How does a small protein grip a surface made of a greasy helix face and the exposed edge of a strand? The helix offers nonpolar patches with charged groups nearby, while the strand offers backbone hydrogen bonds that need a partner in register. A binder has to satisfy both at once. Our target is the putative pterin-4-alpha-carbinolamine dehydratase of Corynebacterium tapiri, and our binder is an 85-residue minibinder. All the structures and binding outcomes here are computed, and none is measured.

Target sequence: MPPRLRGMTAEDLGAFEEVDGLLVADFETTDFNQGVKFVVAIGEAADKADHHPDVLLAYNSVTVTLKSHDVDAITSRDHRMARTITELHSAL

Starting binder: MSARERRALERALEEAVREVRQRFAGADPSQVEAVVELLELLAERLAEGRPSFQVRAVLVHPDGRRSRVHILLRADGDGPEIEVR

Co-folded model of the target and the binder:
Amino acid sequence: MPPRLRGMTAEDLGAFEEVDGLLVADFETTDFNQGVKFVVAIGEAADKADHHPDVLLAYNSVTVTLKSHDVDAITSRDHRMARTITELHSAL
Amino acid sequence: MSARERRALERALEEAVREVRQRFAGADPSQVEAVVELLELLAERLAEGRPSFQVRAVLVHPDGRRSRVHILLRADGDGPEIEVR
């Protein structure tokens, strides 16, 4: 569930933006190896949440796309995953 | 997974690694080896019964040309598959 604790608009997407029913983020990385580490961390978080994004790895960025398979809509799982991935990137 | 399925996955992984190294021999070697490590990681996840995880990678050659690798691991149907494009 997305937290609506103090938020009037309690959507906390971190680095993600909503585009055509998808959440998309383009994360900057220093090199390809940092990108691989980030992708690995994303995979571990995705396993825990049982929600796996699409990932594009480039030499200086990782682009992540989230969508819900079952309802073709953004859900609370997407919001939680977006925040988790944003935090994983900042911890690189 | 069964012993037969694990053997098939190992064979598919070896073929995918060979294909990546062959197709992208001109790319930055550190990027190629990083993709190989990623392939090995994703294959091990599949062998452990973890969900599919699709990753695309873009490798850069010394001349600036870019190559795209689409890593697609499938565990449904006839067993595990690894696809490199």

The binder's second helix lies against the target's F32, V40, E44 and D47, and its first strand pairs with the target's strand at V55 and L57. Each variant is built on the best design so far, the incumbent, and judged against it. Mutations always refer to the binder.

Begin with A34V/R50D. In the binder's second helix, A34 rests against the target's F32, while R50, in a loop, forms salt bridges with the target's E44 and D47. Would you expect this pair to loosen the modelled hold?

Prediction: yes, greatly, and the variant has no reliable placement on the target. Aspartate probably repels the acids that arginine attracted, and valine may crowd F32, but we cannot separate the two effects.

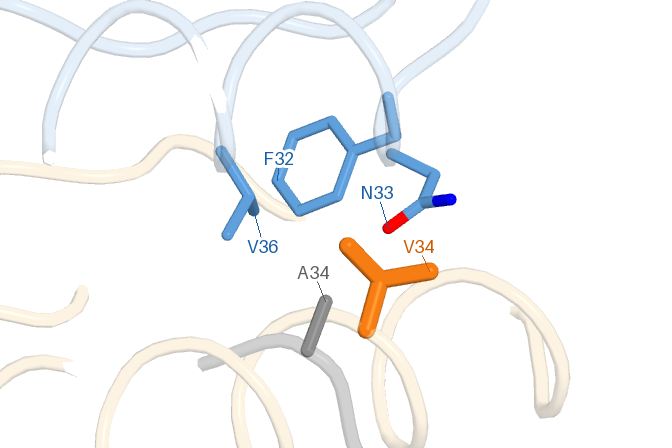
A34V beside the target's F32, N33 and V36, with the old side chain gray, the new one orange and target residues blue. Only one of the repeated predictions is pictured each time, with dashes for its possible hydrogen bonds; the text follows the consensus of the predictions, so the two can differ.

Now take A34F alone, which swaps the methyl group touching the target's F32 for an aromatic ring. Is that favourable for predicted binding?

Prediction: no, strongly unfavourable, with no dependable docking. Aromatic rings often pair well, but they need room, and the gap here seems too narrow.

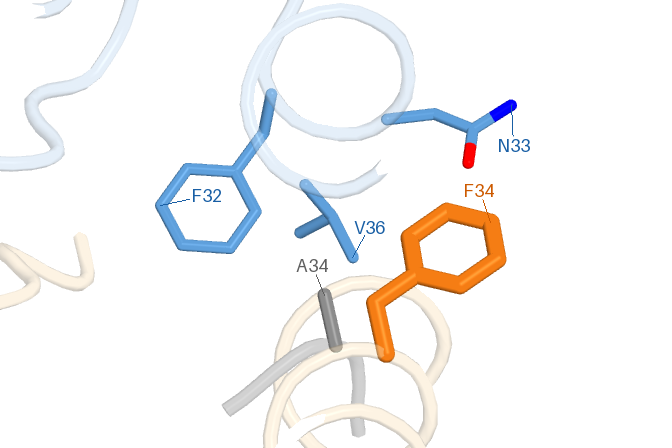
A34F with the target's F32, N33 and V36.

Further along that helix, the binder's L41 leans on the target's V40. Which way does computed affinity move with L41E?

Prediction: downward. Glutamate still reaches V40, but a contact can survive and be poorer. The likely cost is burying part of a charged side chain against a valine that cannot compensate it.

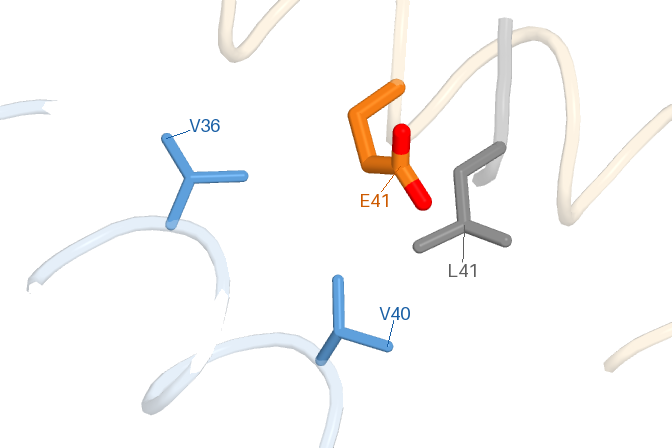
L41E with the target's V36 and V40.

Consider R50H/V55W. The binder's R50 pairs with the target's E44 and D47, and its V55, on the first strand, touches the target's V39. Does the grip slacken?

Prediction: yes, severely, and the binder's position becomes uncertain. Histidine is shorter than arginine and mostly uncharged, while tryptophan may prise the strand away. Either could be responsible.

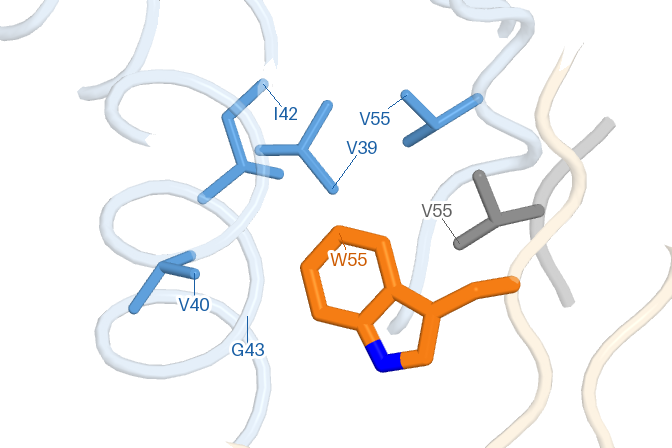
V55W with the target's V39, V40, I42, G43 and V55.

A34M/R45H changes two helix residues, the alanine against the target's F32 and an arginine salt-bridged to the target's D47. Would you call it favourable?

Prediction: no, unfavourable, and the model cannot place the binder with confidence. Methionine, though flexible, may be too large, as phenylalanine seemed to be. The histidine's share is unknown.

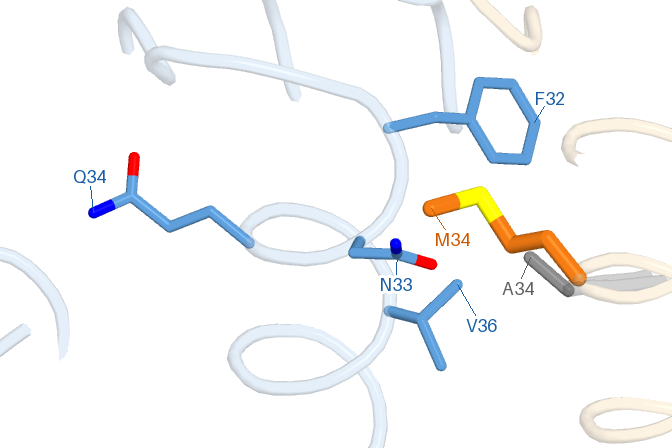
A34M, laid onto the earlier design's pose, with the target's F32, N33, Q34 and V36.

Next comes R45L/V55K, replacing the binder's arginine that pairs with the target's D47 and its valine that touches the target's V39. Where does computed affinity go?

Prediction: far downward, with no trustworthy complex. A long, charged lysine plausibly fits badly in the valine's snug, nonpolar place, although this variant does not isolate it.

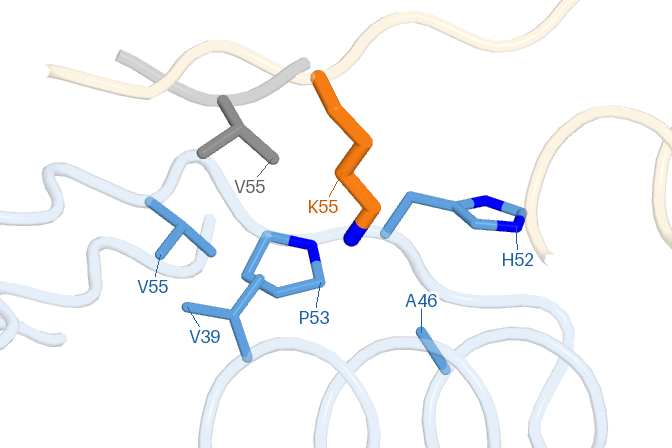
V55K with the target's V39, A46, H52, P53 and V55.

On the binder's strand, F53 nestles among the target's V39, G43, H52 and V55. Should F53D weaken the modelled hold?

Prediction: yes, drastically, leaving no settled binding arrangement. Aspartate presumably leaves this largely nonpolar hollow unfilled and brings a charge that would rather stay in water.

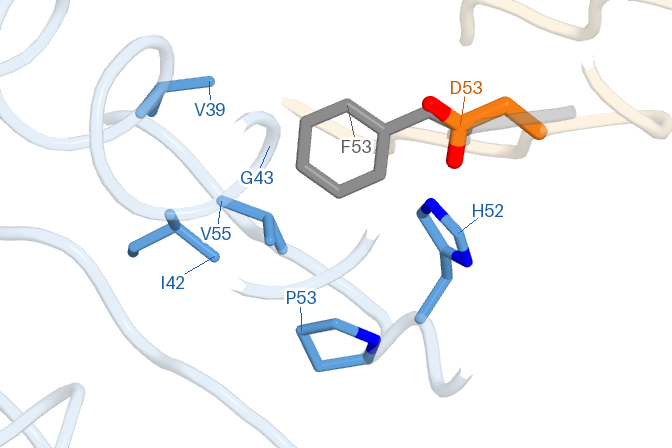
F53D, laid onto the earlier design's pose, with the target's V39, I42, G43, H52, P53 and V55.

V55L/A57L enlarges two side chains on the same face of the binder's strand, where V55 meets the target's V39 and A57 meets the target's L57. Is that a helpful change?

Prediction: no, it is very harmful, and the docking is unreliable. Both leucines suit a greasy surface, so shape is the likelier problem. Added bulk could hold the paired backbones apart.

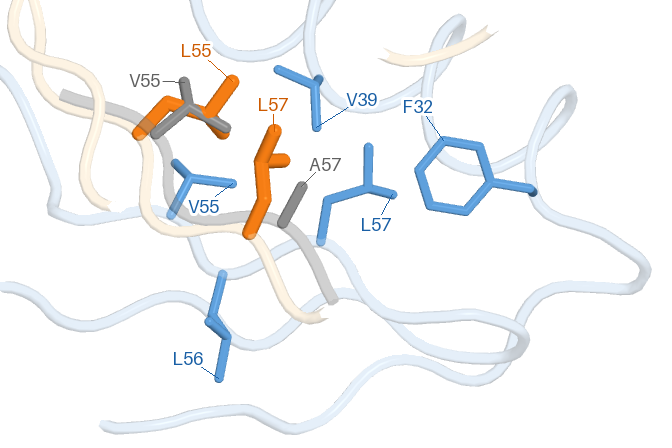
V55L/A57L with the target's F32, V39, V55, L56 and L57.

Now F53M/R56Q. The binder's F53 occupies the hollow by the target's V39, G43, H52 and V55, and its R56 makes backbone hydrogen bonds to the target's V55 and L57. Which direction does computed affinity take?

Prediction: upward, and this variant becomes the incumbent. M53 sits against the target's G43, while Q56 keeps the backbone bonds and adds contact with the target's L56. Methionine may supply nonpolar bulk in a more adaptable shape, but the gain belongs to the pair.

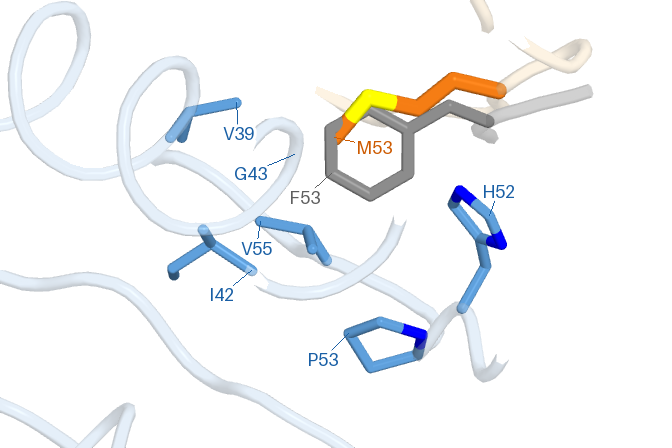
F53M with the target's V39, I42, G43, H52, P53 and V55.

Back on the binder's helix, L38 touches the target's V36 and R45 pairs with the target's D47. Would L38V/R45N loosen the modelled hold?

Prediction: yes, greatly, with no credible placement. Both replacements shorten the side chain, and both valine and asparagine are poorer helix formers. Lost reach or a less stable helix could explain it.

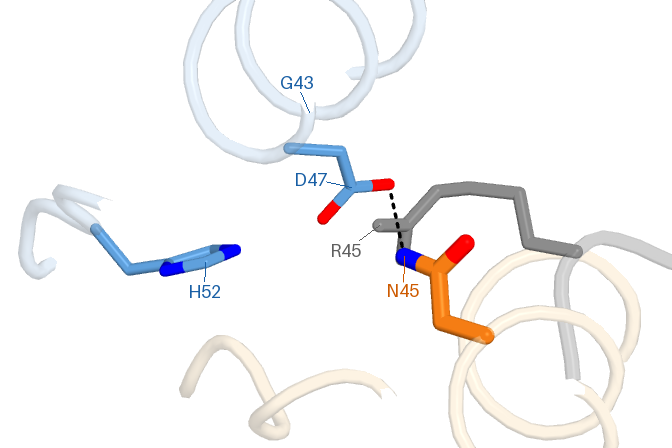
R45N with the target's G43, D47 and H52.

A34G/V58I removes the binder's methyl group beside the target's F32 and enlarges a strand residue whose backbone bonds to the target's L57. Is the exchange favourable?

Prediction: yes, and both mutations join the incumbent. G34 only grazes the target's F32 and V36. I58 keeps the backbone bond and lies against the target's L56 and A58. Glycine may let the helix settle closer, or isoleucine may cover the strand better, or both.

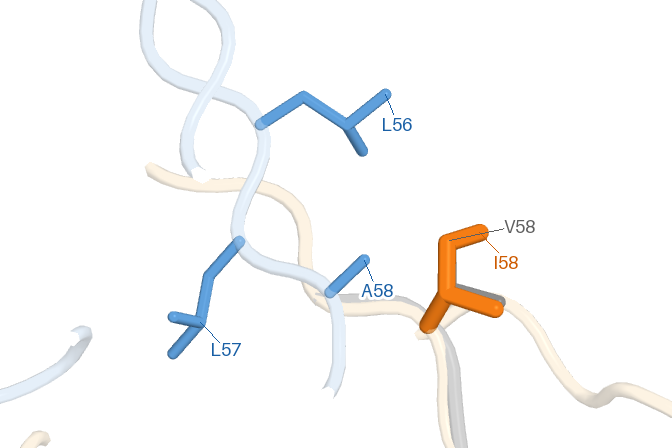
V58I with the target's L56, L57 and A58.

In A8E/V55I, the binder's A8 lies in its first helix without steady target contact, and its V55 touches the target's V39. Which way does computed affinity shift?

Prediction: downward. E8 stays clear of the target and I55 still meets V39, but the binder's R45 loses contact with the target's G43. Even one extra carbon may disturb the fit, though an indirect effect of E8 remains possible.

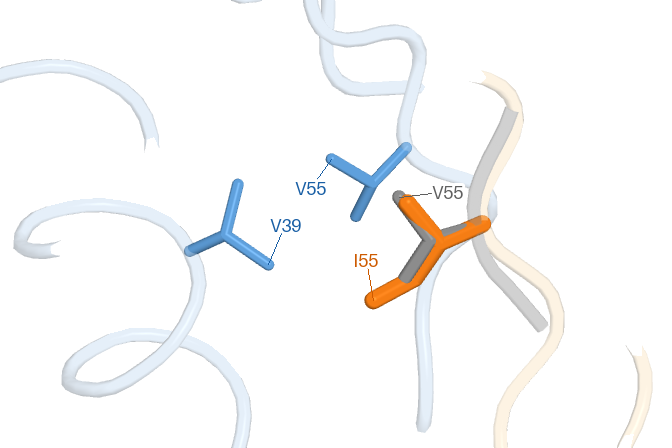
V55I with the target's V39 and V55.

Take G34E/M53S. The binder's G34 brushes the target's F32 and V36, and its M53 lies against the target's G43. Does the hold loosen?

Prediction: yes, badly, and no convincing complex emerges. Glutamate puts bulk and charge into an apparently tight gap, while serine probably underfills the hollow. Either might suffice.

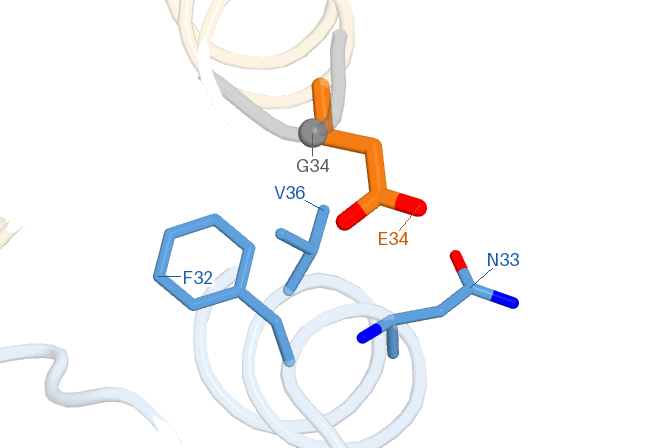
G34E with the target's F32, N33 and V36.

At the start of the binder's strand, P51 touches the target's H52. Would P51F favour predicted binding?

Prediction: yes, and it is carried into the incumbent. F51 lies against the target's G43 and A46, whose small size probably leaves room for a ring. The binder's helix contacts shift too. L38 moves from the target's V36 to V39, L42 reaches the target's G43, and R45 trades its D47 salt bridge for a hydrogen bond to the target's A46 backbone. The binder's V60 loses touch with the target's Y59.

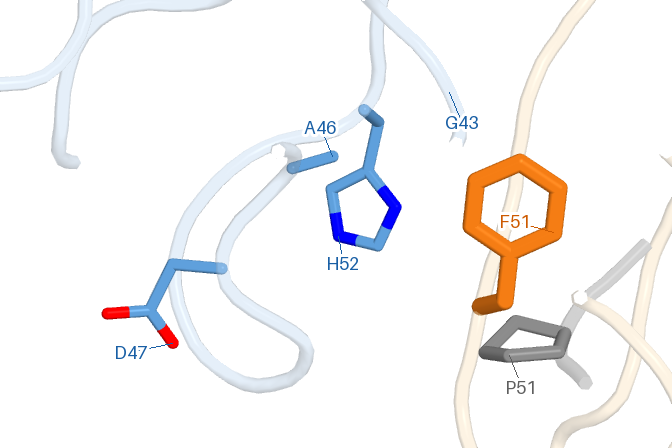
P51F with the target's G43, A46, D47 and H52.

The binder's R45 now hydrogen-bonds to the target's backbone at G43 and A46, and sits close to the like-charged K48 of the target. Where does R45L alone send computed affinity?

Prediction: nowhere much, so the incumbent keeps its arginine. L45 rests against the target's G43 and E44, while the binder's Q54 loses a backbone bond to the target's P53. Nonpolar contact and relief of repulsion may offset the lost bonds. This casts suspicion on lysine in R45L/V55K, although the background has since changed.

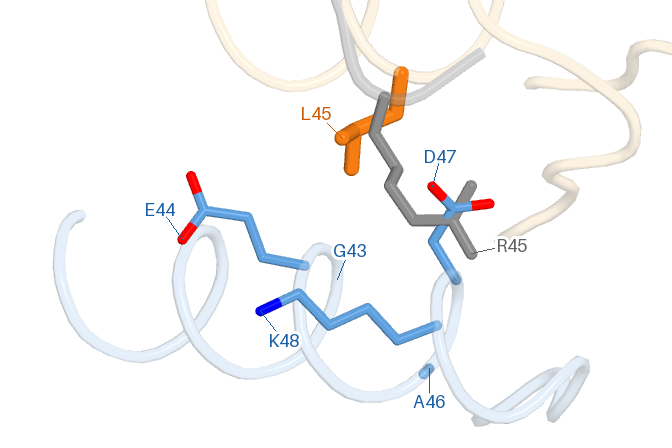
R45L with the target's G43, E44, A46, D47 and K48.

In the incumbent, the binder's V55 makes only light contact with the target's V39 and V55. Would you expect V55L to loosen the modelled hold?

Prediction: yes, it loosens. Leucine presses on the target's V55, but the binder's L42 leaves the target's G43 and its R45 loses the backbone hydrogen bonds. The larger side chain seems to displace the neighbouring helix, so light contact need not mean spare room.

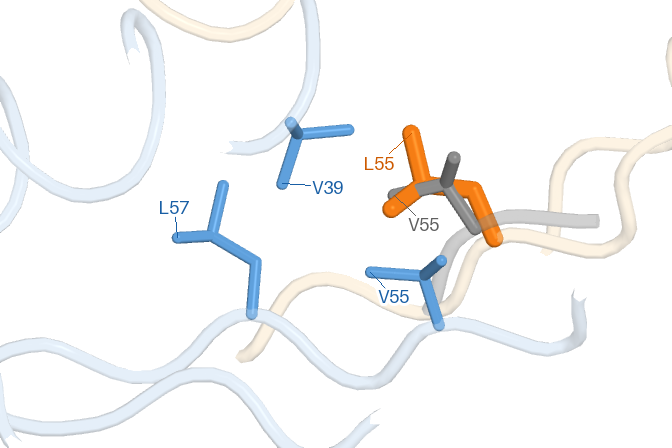
V55L with the target's V39, V55 and L57.

Early in the binder's second helix, Q31 lies against the target's F32. Is Q31G a favourable change?

Prediction: it is about neutral, and the incumbent stands. G31 skims the target's F32 and Y59. The binder's D28 picks up the target's Y59, and its R45 swaps backbone bonds for a salt bridge to the target's E44. These exchanges may roughly cancel.

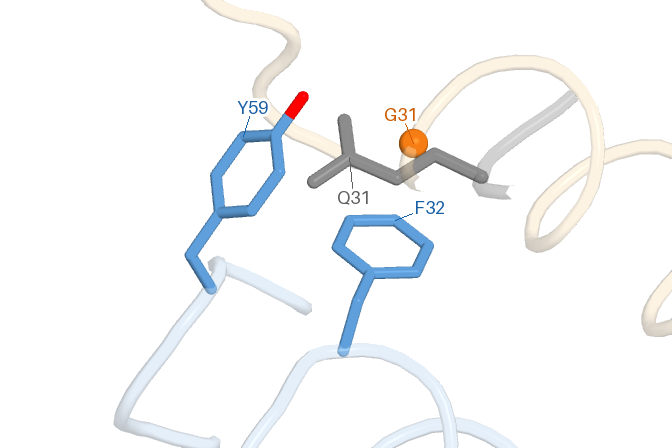
Q31G with the target's F32 and Y59.

The best design overall is therefore A34G/P51F/F53M/R56Q/V58I. It is predicted to bind far better than the start, and its interface is modelled with confidence.

Final binder: MSARERRALERALEEAVREVRQRFAGADPSQVEGVVELLELLAERLAEGRFSMQVQAILVHPDGRRSRVHILLRADGDGPEIEVR

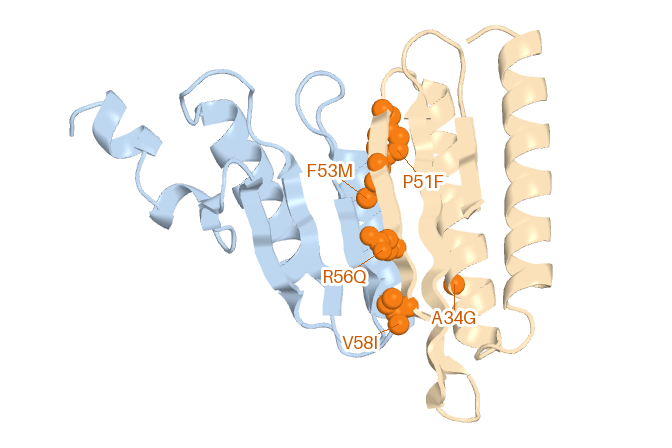
The final complex, with the target pale blue, the binder pale orange and the side chains that differ from the start as orange spheres.

So what does this target want? The predictions favour a binder strand whose positions 54, 56 and 58 bond through their backbones to the target's P53, V55 and L57. They favour nonpolar bulk where there is room: phenylalanine at binder position 51 over the target's G43 and A46, methionine at 53 among the target's I42, G43, P53 and V55, and isoleucine at 58 against the target's L56. Only the phenylalanine is shown to help on its own. On the binder's helix, leucines at 38, 41 and 42 cover the target's V39, V40 and G43, while positions 31 and 45 each tolerate a quite different side chain.

The predictions also favour restraint: glycine or alanine at binder position 34, valine at 55 and, on thinner evidence, alanine at 57. They argue against added bulk at those positions, against acidic side chains at 41 and 53 and, more tentatively, against giving up the arginine at 50.